Reading a nanobody interface against a Deinococcus family 19 glycoside hydrolase

The target is a glycoside hydrolase of family 19 from Deinococcus; the sequence shown may be one domain of it.

Target sequence: MAGRGGLVITPELVRALGPRLSPERAEELAAPLAAAAKTAEIDTRLRVAAFMAQAAHETAGFRYLTEVWGPTAQQLRYDPASGSSLSRTLGNLQRGDGFTFRGRGIFMLTGRHNYRLYGELLRLPLEAQPDLAARPDVAATTATTYWTQRALTAFADVGNFREITRRINGGYTGWPDRLRLYNLALSLLPETPPRVLLVDLAGNTVEWSGRPDRFGDIVLSPALIAQLRIVYASPGGPWSYPGLRVWVRRSGDMVLERAPT

Starting nanobody, numbered sequentially along the chain: EVQLVESGGGLVQAGGSLRLSCAASGRTSSLSLMGWFRQAPGKERTFVARISLSDGSTYYADSVKGRFTISRDNAKNTVYLQMNSLKPEDTAIYYCAANTGTTPRFGSTYWGQGTQVTVSS

Co-folded model of the target and the binder:
């Protein structure tokens, strides 16, 4: 299915979201972000805006790809001697592991287990050489791998930035800043033309390619409806897209209408 | 801006002692931790010890625990590293480091120019 992808993360977008960066540093970050995002299909306006807003928030405007050196009090809580279940969850089995495997990258890869796992996924010796996770190319790739592992694209496509926040943060800490960055990114990215997106029975998004009728209504064939989830056009319906409403004719045709702007 | 100046390095026989000093100047009120790293020829800079400027707590690398003591003089913005029972493998350039705590997990890092410590067998 052909999408409206192809957006490329630019140094200008990086600088807009990270205004304390030098132009040189923004160039260094933009290329690996663009490459990793392309591979992960983070290439539409909504996907790029959501991804880059979270990335900018998690790195304090792309200024930091490594937690401050310590050991800090927080890093000591990651250690086995703390008695915390967190050290076992992170796989931090040796004294100093909380410092050694402190957060690195865009989404702050943390803990010996995660460094080993992502090292295997990326074919890099991250457990043996954890500082590699702070290199821009590796940081971009671990971030898009995390994004893919958490299935965040589906939420981006329907504008559910709040659920993306919950899945990255474990809550909504910093919500005003995350939302500000999301809206800023949306304002800087080319507007996509309106699209009609449908959800099939398997949960896949399908772009409708037909034409509205003479009244401006979007009418789906019965064959296509049989492959889709039934959705009522009502308050609290199971799905919505900006600028659309859905209803069913007495014939059984499902109609999606472009809402007035 | 913060400047860090180390002193006290030199040549010492194995088993001996040496005391390094690091004086911080400039906008020091934002500093959170101060500490020491070391770099042997051809190797990466590695952690040695650090002290918290807020509560005085200390932490040491396993290789130096029990032999090295980090301390501070709050009145002078100065941190000391007392190095006892020195071994040839302690030979390195010792760098003072300081960081800021402007966010919960991030901050700027400042480095000194380094001071050479050489431990002869």
């Amino acid at each position: 299915m052909a999408g409206r992808g192809g957006l490329v993360i630019t140094p200008e977008l990086v600088r807009a979201l990270g205004p304390r960066l030098s132009p040189e540093r923004a160039e260094e970050l933009a290329a690996p972000l663009a490459a990793a995002a392309k591979t992960a299909e983070i290439d539409t306006r909504l996907r790029v805006a959501a991804f880059m807003a979270q990335a900018a928030h998690e790195t304090a405007g792309f200024r930091y790809l490594t937690e401050v050196w310590g050991p800090t009090a927080q890093q000591l809580r990651y250690d086995p001697a703390s008695g915390s279940s967190l050290s076992r969850t992170l796989g931090n089995l040796q004294r100093g592991d909380g410092f050694t495997f402190r957060g690195r990258g865009i989404f702050m890869l943390t803990g010996r287990h995660n460094y080993r796992l992502y090292g295997e996924l990326l074919r890099l010796p991250l457990e043996a050489q954890p500082d590699l996770a702070a290199r821009p190319d590796v940081a971009a790739t671990t971030a898009t791998t995390y994004w893919t592992q958490r299935a965040l694209t589906a939420f981006a496509d329907v504008g559910n930035f709040r659920e993306i926040t919950r899945r990255i943060n474990g809550g909504y800490t910093g919500w005003p800043d995350r939302l500000r960055l999301y809206n800023l990114a949306l304002s800087l990215l080319p507007e996509t033309p309106p699209r009609v997106l449908l959800v099939d029975l398997a949960g896949n998004t399908v772009e409708w390619s037909g034409r509205p009728d003479r009244f401006g209504d979007i009418v789906l064939s019965p064959a296509l409806i049989a492959q889709l989830r039934i959705v009522y056009a009502s308050p609290g319906g199971p799905w919505s897209y900006p600028g659309l409403r859905v209803w069913v004719r007495r014939s059984g045709d499902m109609v999606l209408e472009r809402a007035p702007t | 801006e913060v400047q860090l100046v180390e002193s006290g390095g030199g040549l010492v026989q194995a088993g001996g002692s040496l005391r390094l000093s690091c004086a911080a100047s400039g906008r020091t009120s934002s500093l959170s931790l101060m500490g020491w790293f070391r770099q042997a020829p051809g190797k990466e800079r590695t952690f040695v010890a650090r002290i918290s400027l807020s509560d005085g707590s200390t932490y040491y690398a396993d290789s130096v625990k029990g032999r090295f003591t980090i301390s501070r003089d709050n009145a002078k913005n100065t941190v000391y590293l007392q190095m006892n029972s020195l071994k040839p493998e302690d030979t390195a350039i010792y760098y003072c480091a300081a960081n800021t705590g402007t966010t919960p997990r991030f901050g700027s890092t400042y480095w000194g120019q380094g001071t050479q410590v050489t431990v002869s067998s």

Every structure and every outcome described here is computed, not measured, so all statements about binding are predictions.

What happens when Arg50 of the nanobody is replaced by isoleucine, R50I? Arg50 sits in CDR2. In the starting design, which serves as the first baseline, its side chain lies against the target's Pro71 and hydrogen-bonds to that residue's backbone.

Result: R50I is predicted to be harmful, scoring far below the baseline, which stays as it was. The model finds no placement of the variant that it trusts, so there are no new contacts to read. A likely reason is that isoleucine, being purely hydrocarbon, cannot make the hydrogen bond that arginine's side chain makes.

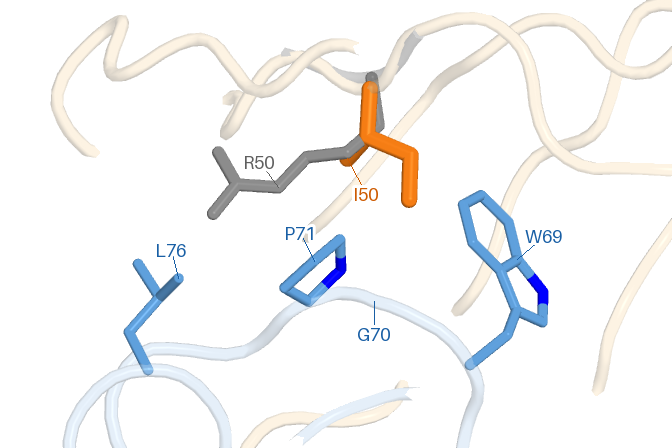
Close-up of R50I laid onto the earlier design's pose, with the old side chain in gray, the new one in orange and target residues Trp69, Gly70, Pro71 and Leu76 in blue. Dashes in these pictures mark polar contacts in a single prediction; only those that persist from model to model count as bonds in the text.

Does proline do any better at the same place? The next round tries R50P, again on the starting design. The arginine being removed is the one that touches the target's Pro71 and bonds to its backbone.

Result: R50P is far inferior by the score, and the baseline keeps its arginine. Once more the predicted complex is too uncertain to give contacts. Proline shares isoleucine's shortcoming: its side chain has no polar group to replace what arginine offers.

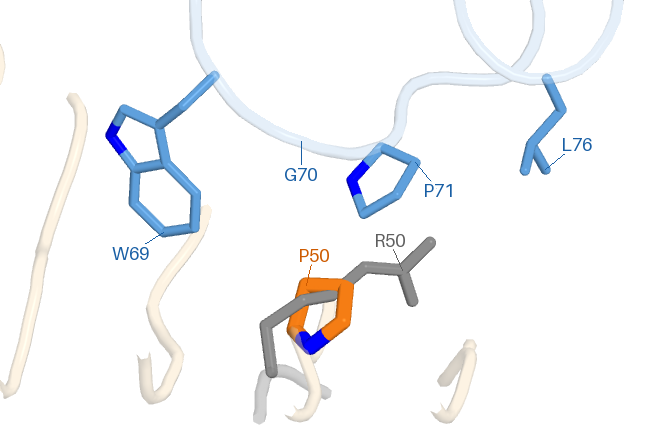
Close-up of R50P, with target residues Trp69, Gly70, Pro71 and Leu76.

Can a CDR3 threonine give way to a greasier residue of similar size? The replacement is T109I. In the baseline, the nanobody's Thr109 both touches the target's Trp69 and hydrogen-bonds to it.

Result: T109I scores far below the baseline and is not carried forward. No reliable pose emerges, so what isoleucine would touch is unknown. The probable loss is the hydrogen bond, since isoleucine keeps a similar bulk but has no hydroxyl.

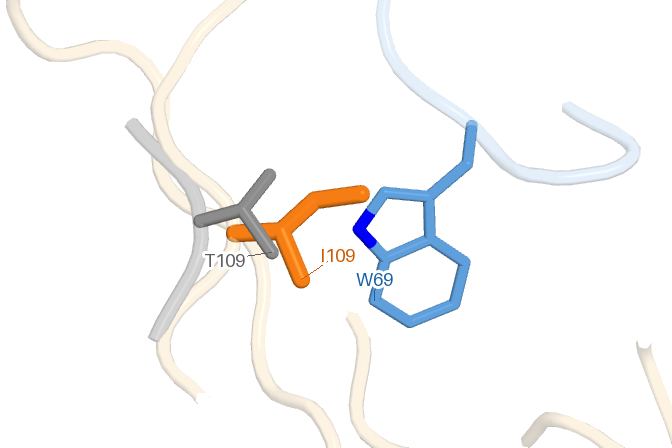
Close-up of T109I laid onto the earlier design's pose, with target residue Trp69.

What does a negative charge do one position earlier in CDR3? This round makes S108D. The nanobody's Ser108 has only a marginal contact with the target's Tyr64.

Result: S108D is predicted to be helpful. It is superior by the score and becomes the new baseline. Asp108 now forms a salt bridge with the target's Arg63 and a hydrogen bond to Tyr64. The likely reason is simple charge pairing: an acidic side chain meets a basic one where serine had little to offer.

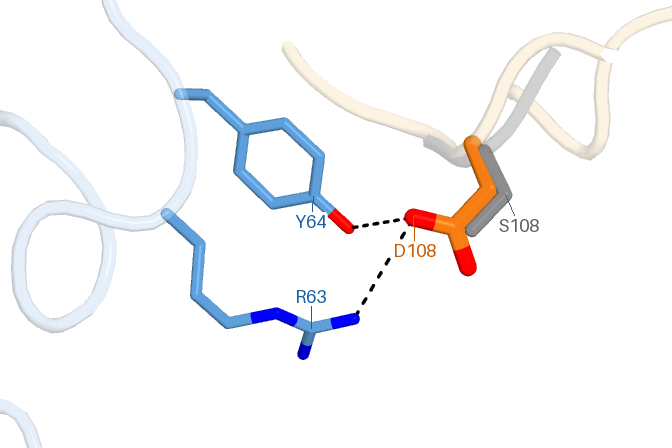
Close-up of S108D, with target residues Arg63 and Tyr64.

Would a longer version of the same amide side chain work at position 99? The replacement is N99Q, made on the baseline that now carries Asp108. Asn99, in CDR3, rests against the target's Val68 and Trp69 and hydrogen-bonds to the backbone of Trp69.

Result: N99Q is predicted to be harmful, and by a wide margin; asparagine stays. Yet Gln99 keeps all of those contacts and adds a hydrogen bond to the Trp69 side chain. Elsewhere, the nanobody's Arg50 gains contact with Trp69, and its Thr102 gains a hydrogen bond to the target's Tyr64. The contacts therefore do not explain the drop. Glutamine is one carbon longer, and that extra length may carry a cost that a contact list cannot show.

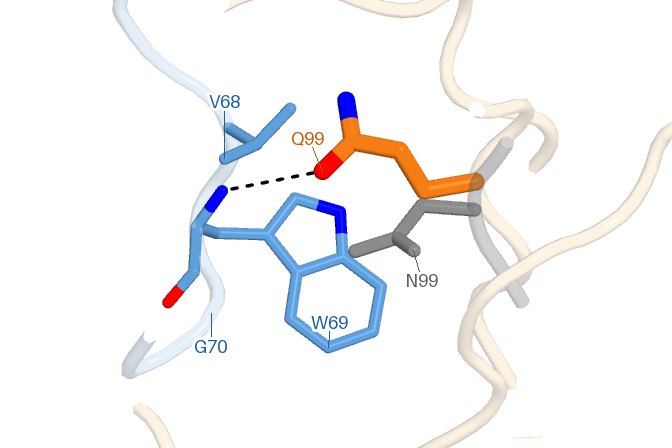
Close-up of N99Q, with target residues Val68, Trp69 and Gly70.

Does T109I fare differently now that its neighbor is Asp108? The same replacement is tried again on the new baseline, where Thr109 still touches the target's Trp69 and hydrogen-bonds to it.

Result: T109I again scores far below the baseline, so threonine remains. As before, the prediction settles on no dependable pose. The earlier inference still fits: isoleucine has nothing with which to form the hydrogen bond.

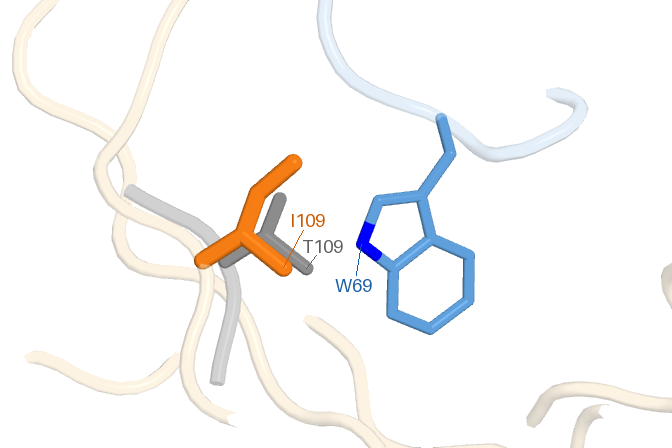
Close-up of T109I on the design carrying Asp108, with target residue Trp69.

How much does a single methyl group matter in CDR3? The round tests A98G. Ala98 of the nanobody makes only slight contact with the target's Trp69.

Result: A98G is inferior by the score, plainly though not drastically, and the baseline is unchanged. Gly98 makes the same slight contact with Trp69, so the interface gives no explanation. One possibility is that glycine, which is more flexible than alanine, leaves the loop less well held.

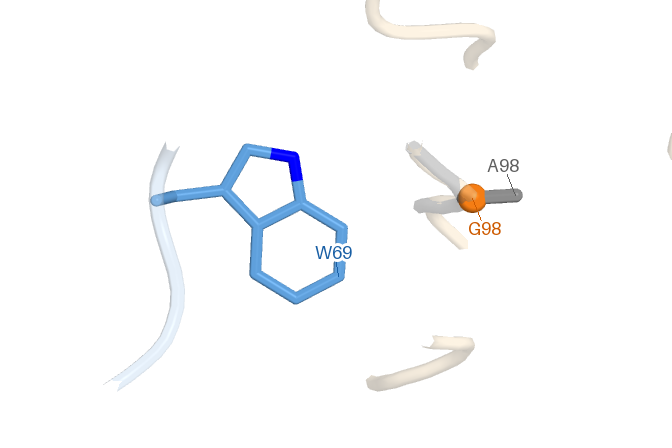
Close-up of A98G, with target residue Trp69.

If a longer side chain is one test of position 99, what does a shorter one do? This replacement is N99S. The baseline's Asn99 touches the target's Val68 and Trp69 and bonds to the backbone of Trp69.

Result: N99S scores below the baseline, a clear loss but a smaller one than N99Q's, and asparagine is kept. Ser99 still touches Trp69 but loses Val68 and the hydrogen bond. Around it, the nanobody's Phe47 gains contact with Trp69, Arg50 gains contact with Trp69 and Gly70, and Phe106 lets go of the target's Glu58. Serine is probably too short to do all that asparagine does.

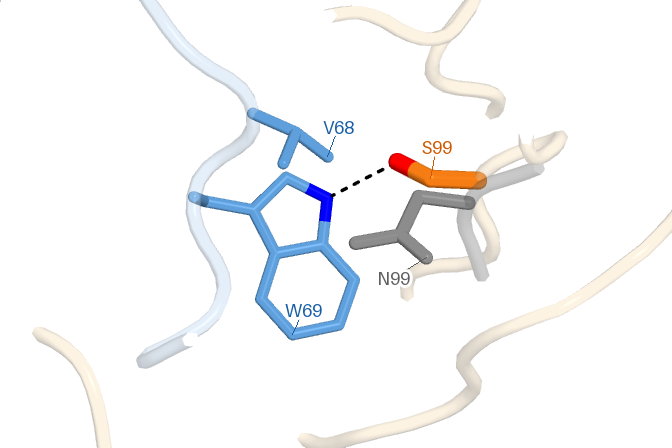
Close-up of N99S, with target residues Val68 and Trp69.

Can a charged side chain replace a greasy one in CDR1? The replacement is L33R. Leu33 of the nanobody lies against the target's Trp69.

Result: L33R is predicted to be harmful, far below the baseline, which keeps leucine. The model gives no trustworthy arrangement for Arg33. The likely problem is swapping a hydrophobic side chain for a long, charged one beside a large aromatic residue.

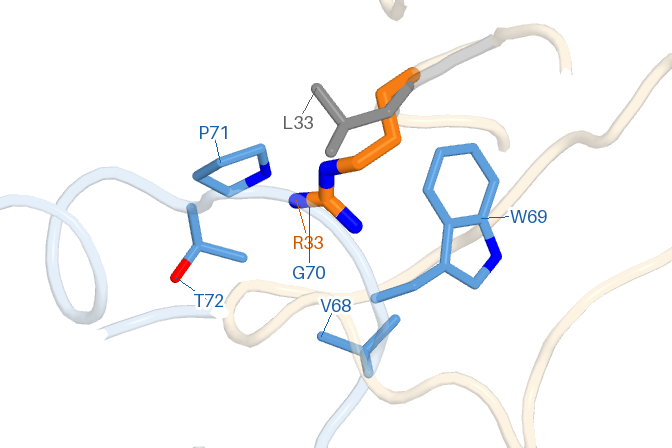
Close-up of L33R laid onto the earlier design's pose, with target residues Val68, Trp69, Gly70, Pro71 and Thr72.

What if the charge at position 108 is reversed? This round makes D108K. In the baseline, the nanobody's Asp108 holds a salt bridge with the target's Arg63 and a hydrogen bond to Tyr64.

Result: D108K is far inferior by the score, so aspartate stays. No confident placement is predicted. The probable cause is charge: lysine would bring a second positive group toward Arg63, where aspartate brings an opposite one.

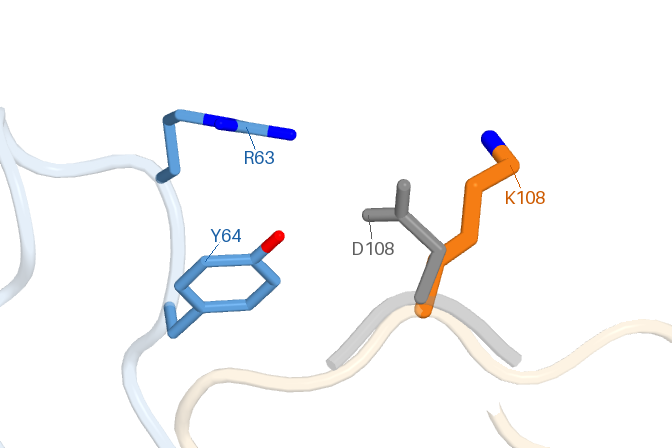
Close-up of D108K laid onto the earlier design's pose, with target residues Arg63 and Tyr64.

Does position 59 need its ring? The replacement is Y59I. Tyr59, in CDR2, lies against the target's Pro71, Leu76 and Arg95.

Result: Y59I scores far below the baseline and is set aside. The variant has no pose that can be relied on. Isoleucine is hydrophobic but smaller and not aromatic, so it probably offers too little surface to these three residues.

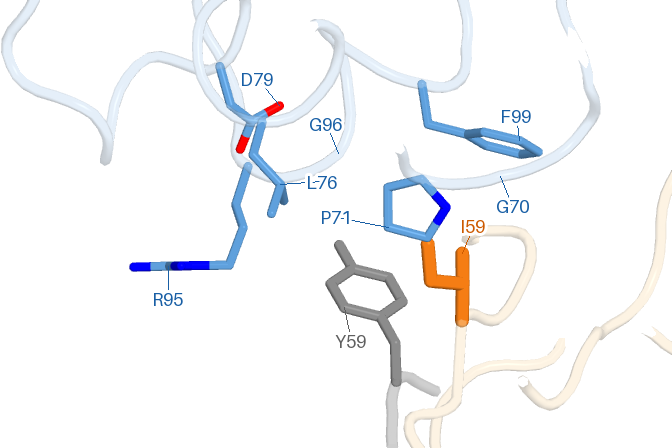
Close-up of Y59I, with the target residues drawn including Pro71, Leu76, Arg95 and Phe99.

Would a long, charged side chain serve there instead? The next round tries Y59R, replacing the same tyrosine and its contacts with the target's Pro71, Leu76 and Arg95.

Result: Y59R is predicted to be strongly harmful, and Tyr59 remains in the baseline. Again, no believable pose comes out. Arginine lacks the aromatic ring and would also set a positive charge near the target's own Arg95, a likely source of repulsion.

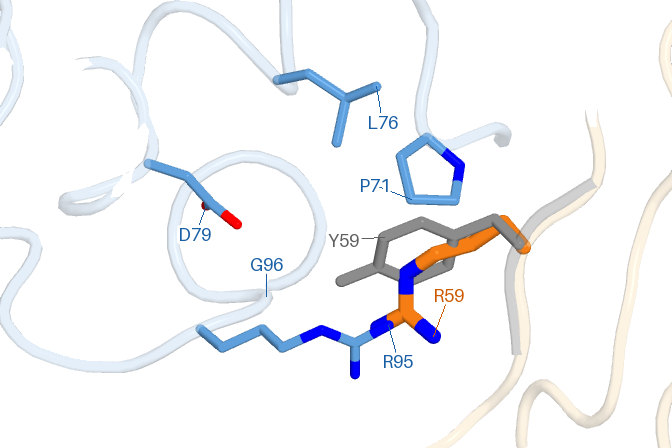
Close-up of Y59R laid onto the earlier design's pose, with target residues Pro71, Leu76, Asp79, Arg95 and Gly96.

Is there room for a side chain at position 107? The replacement is G107R. Gly107, in CDR3, only grazes the target's Tyr64 and Val68.

Result: G107R scores far below the baseline, and glycine is retained. The prediction offers no firm position for Arg107. Size is the likeliest reason, since one of the largest side chains is being introduced where there was none.

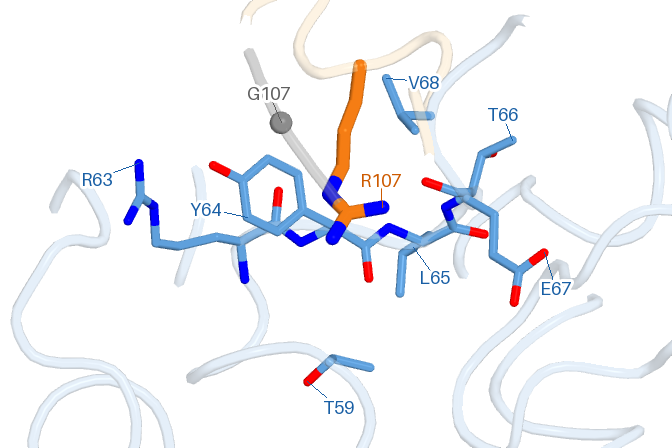
Close-up of G107R laid onto the earlier design's pose, with the target residues drawn including Arg63, Tyr64, Glu67 and Val68.

What does a larger aromatic residue do at position 59? This round makes Y59W. The tyrosine it replaces touches the target's Pro71, Leu76 and Arg95.

Result: Y59W is superior by the score and becomes the new baseline. Trp59 touches the same three residues, while the nanobody's Phe47 loses its contact with Pro71. The gain probably comes from the broader aromatic surface that tryptophan presents to the same neighbors.

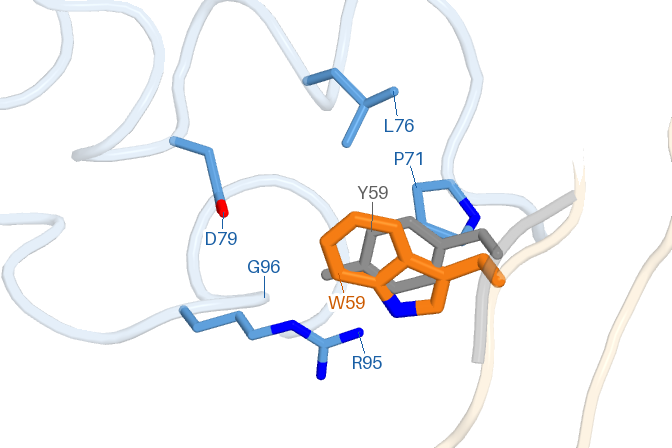
Close-up of Y59W, with target residues Pro71, Leu76, Asp79, Arg95 and Gly96.

Could a flexible, greasy side chain take over from Thr109? The replacement is T109M, made on the baseline with both Asp108 and Trp59. Thr109 touches the target's Trp69 and hydrogen-bonds to it.

Result: T109M is predicted to be harmful, far below the baseline, which stands. Met109 still touches Trp69, but the hydrogen bond is gone. That fits the isoleucine results: contact alone does not appear to be enough here.

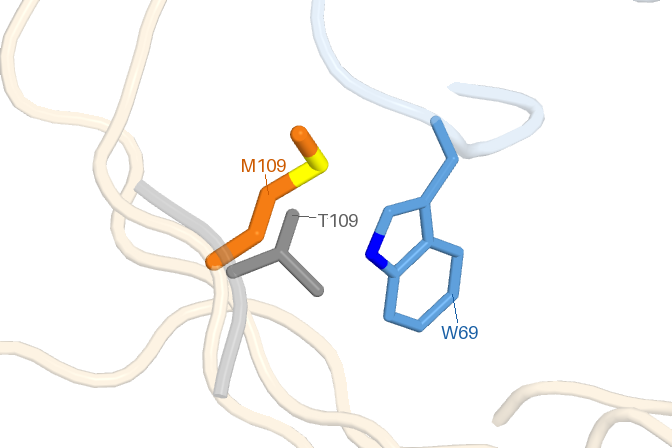
Close-up of T109M, with target residue Trp69.

The best design overall is the starting nanobody with S108D and Y59W, predicted to be far better than the start.

Final sequence: EVQLVESGGGLVQAGGSLRLSCAASGRTSSLSLMGWFRQAPGKERTFVARISLSDGSTWYADSVKGRFTISRDNAKNTVYLQMNSLKPEDTAIYYCAANTGTTPRFGDTYWGQGTQVTVSS

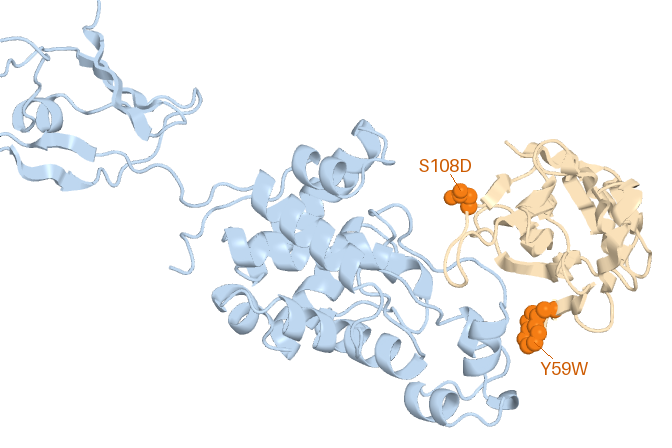
The whole final complex, with the target in pale blue, the nanobody in pale orange and the side chains that differ from the start as orange spheres.

What does this target want from a binder? Much of the predicted interface gathers around its Trp69. There the predictions favor a hydrophobic residue at nanobody position 33, asparagine at 99 and threonine at 109. Position 109 seems to need a hydrogen bond as well as contact, and at 99 both a longer and a shorter side chain lose, the longer one for reasons the contacts leave open. Arginine at 50 suits the neighboring Pro71, where two side chains without polar groups fail.

Position 59 favors a broad aromatic side chain against Pro71, Leu76 and Arg95. Tryptophan scores above tyrosine, though it was tested only with Asp108 in place. Position 108 favors a negative charge facing Arg63. In the final model, the nanobody's Arg105 pairs with the target's Glu58 and Glu67, and Phe106 fills a site that includes Tyr64 and Met108; neither position was varied, so their importance is only inferred.

The predictions advise against positive charge at 33, 59 and 108, against a large side chain at 107, and against trimming Ala98 to glycine.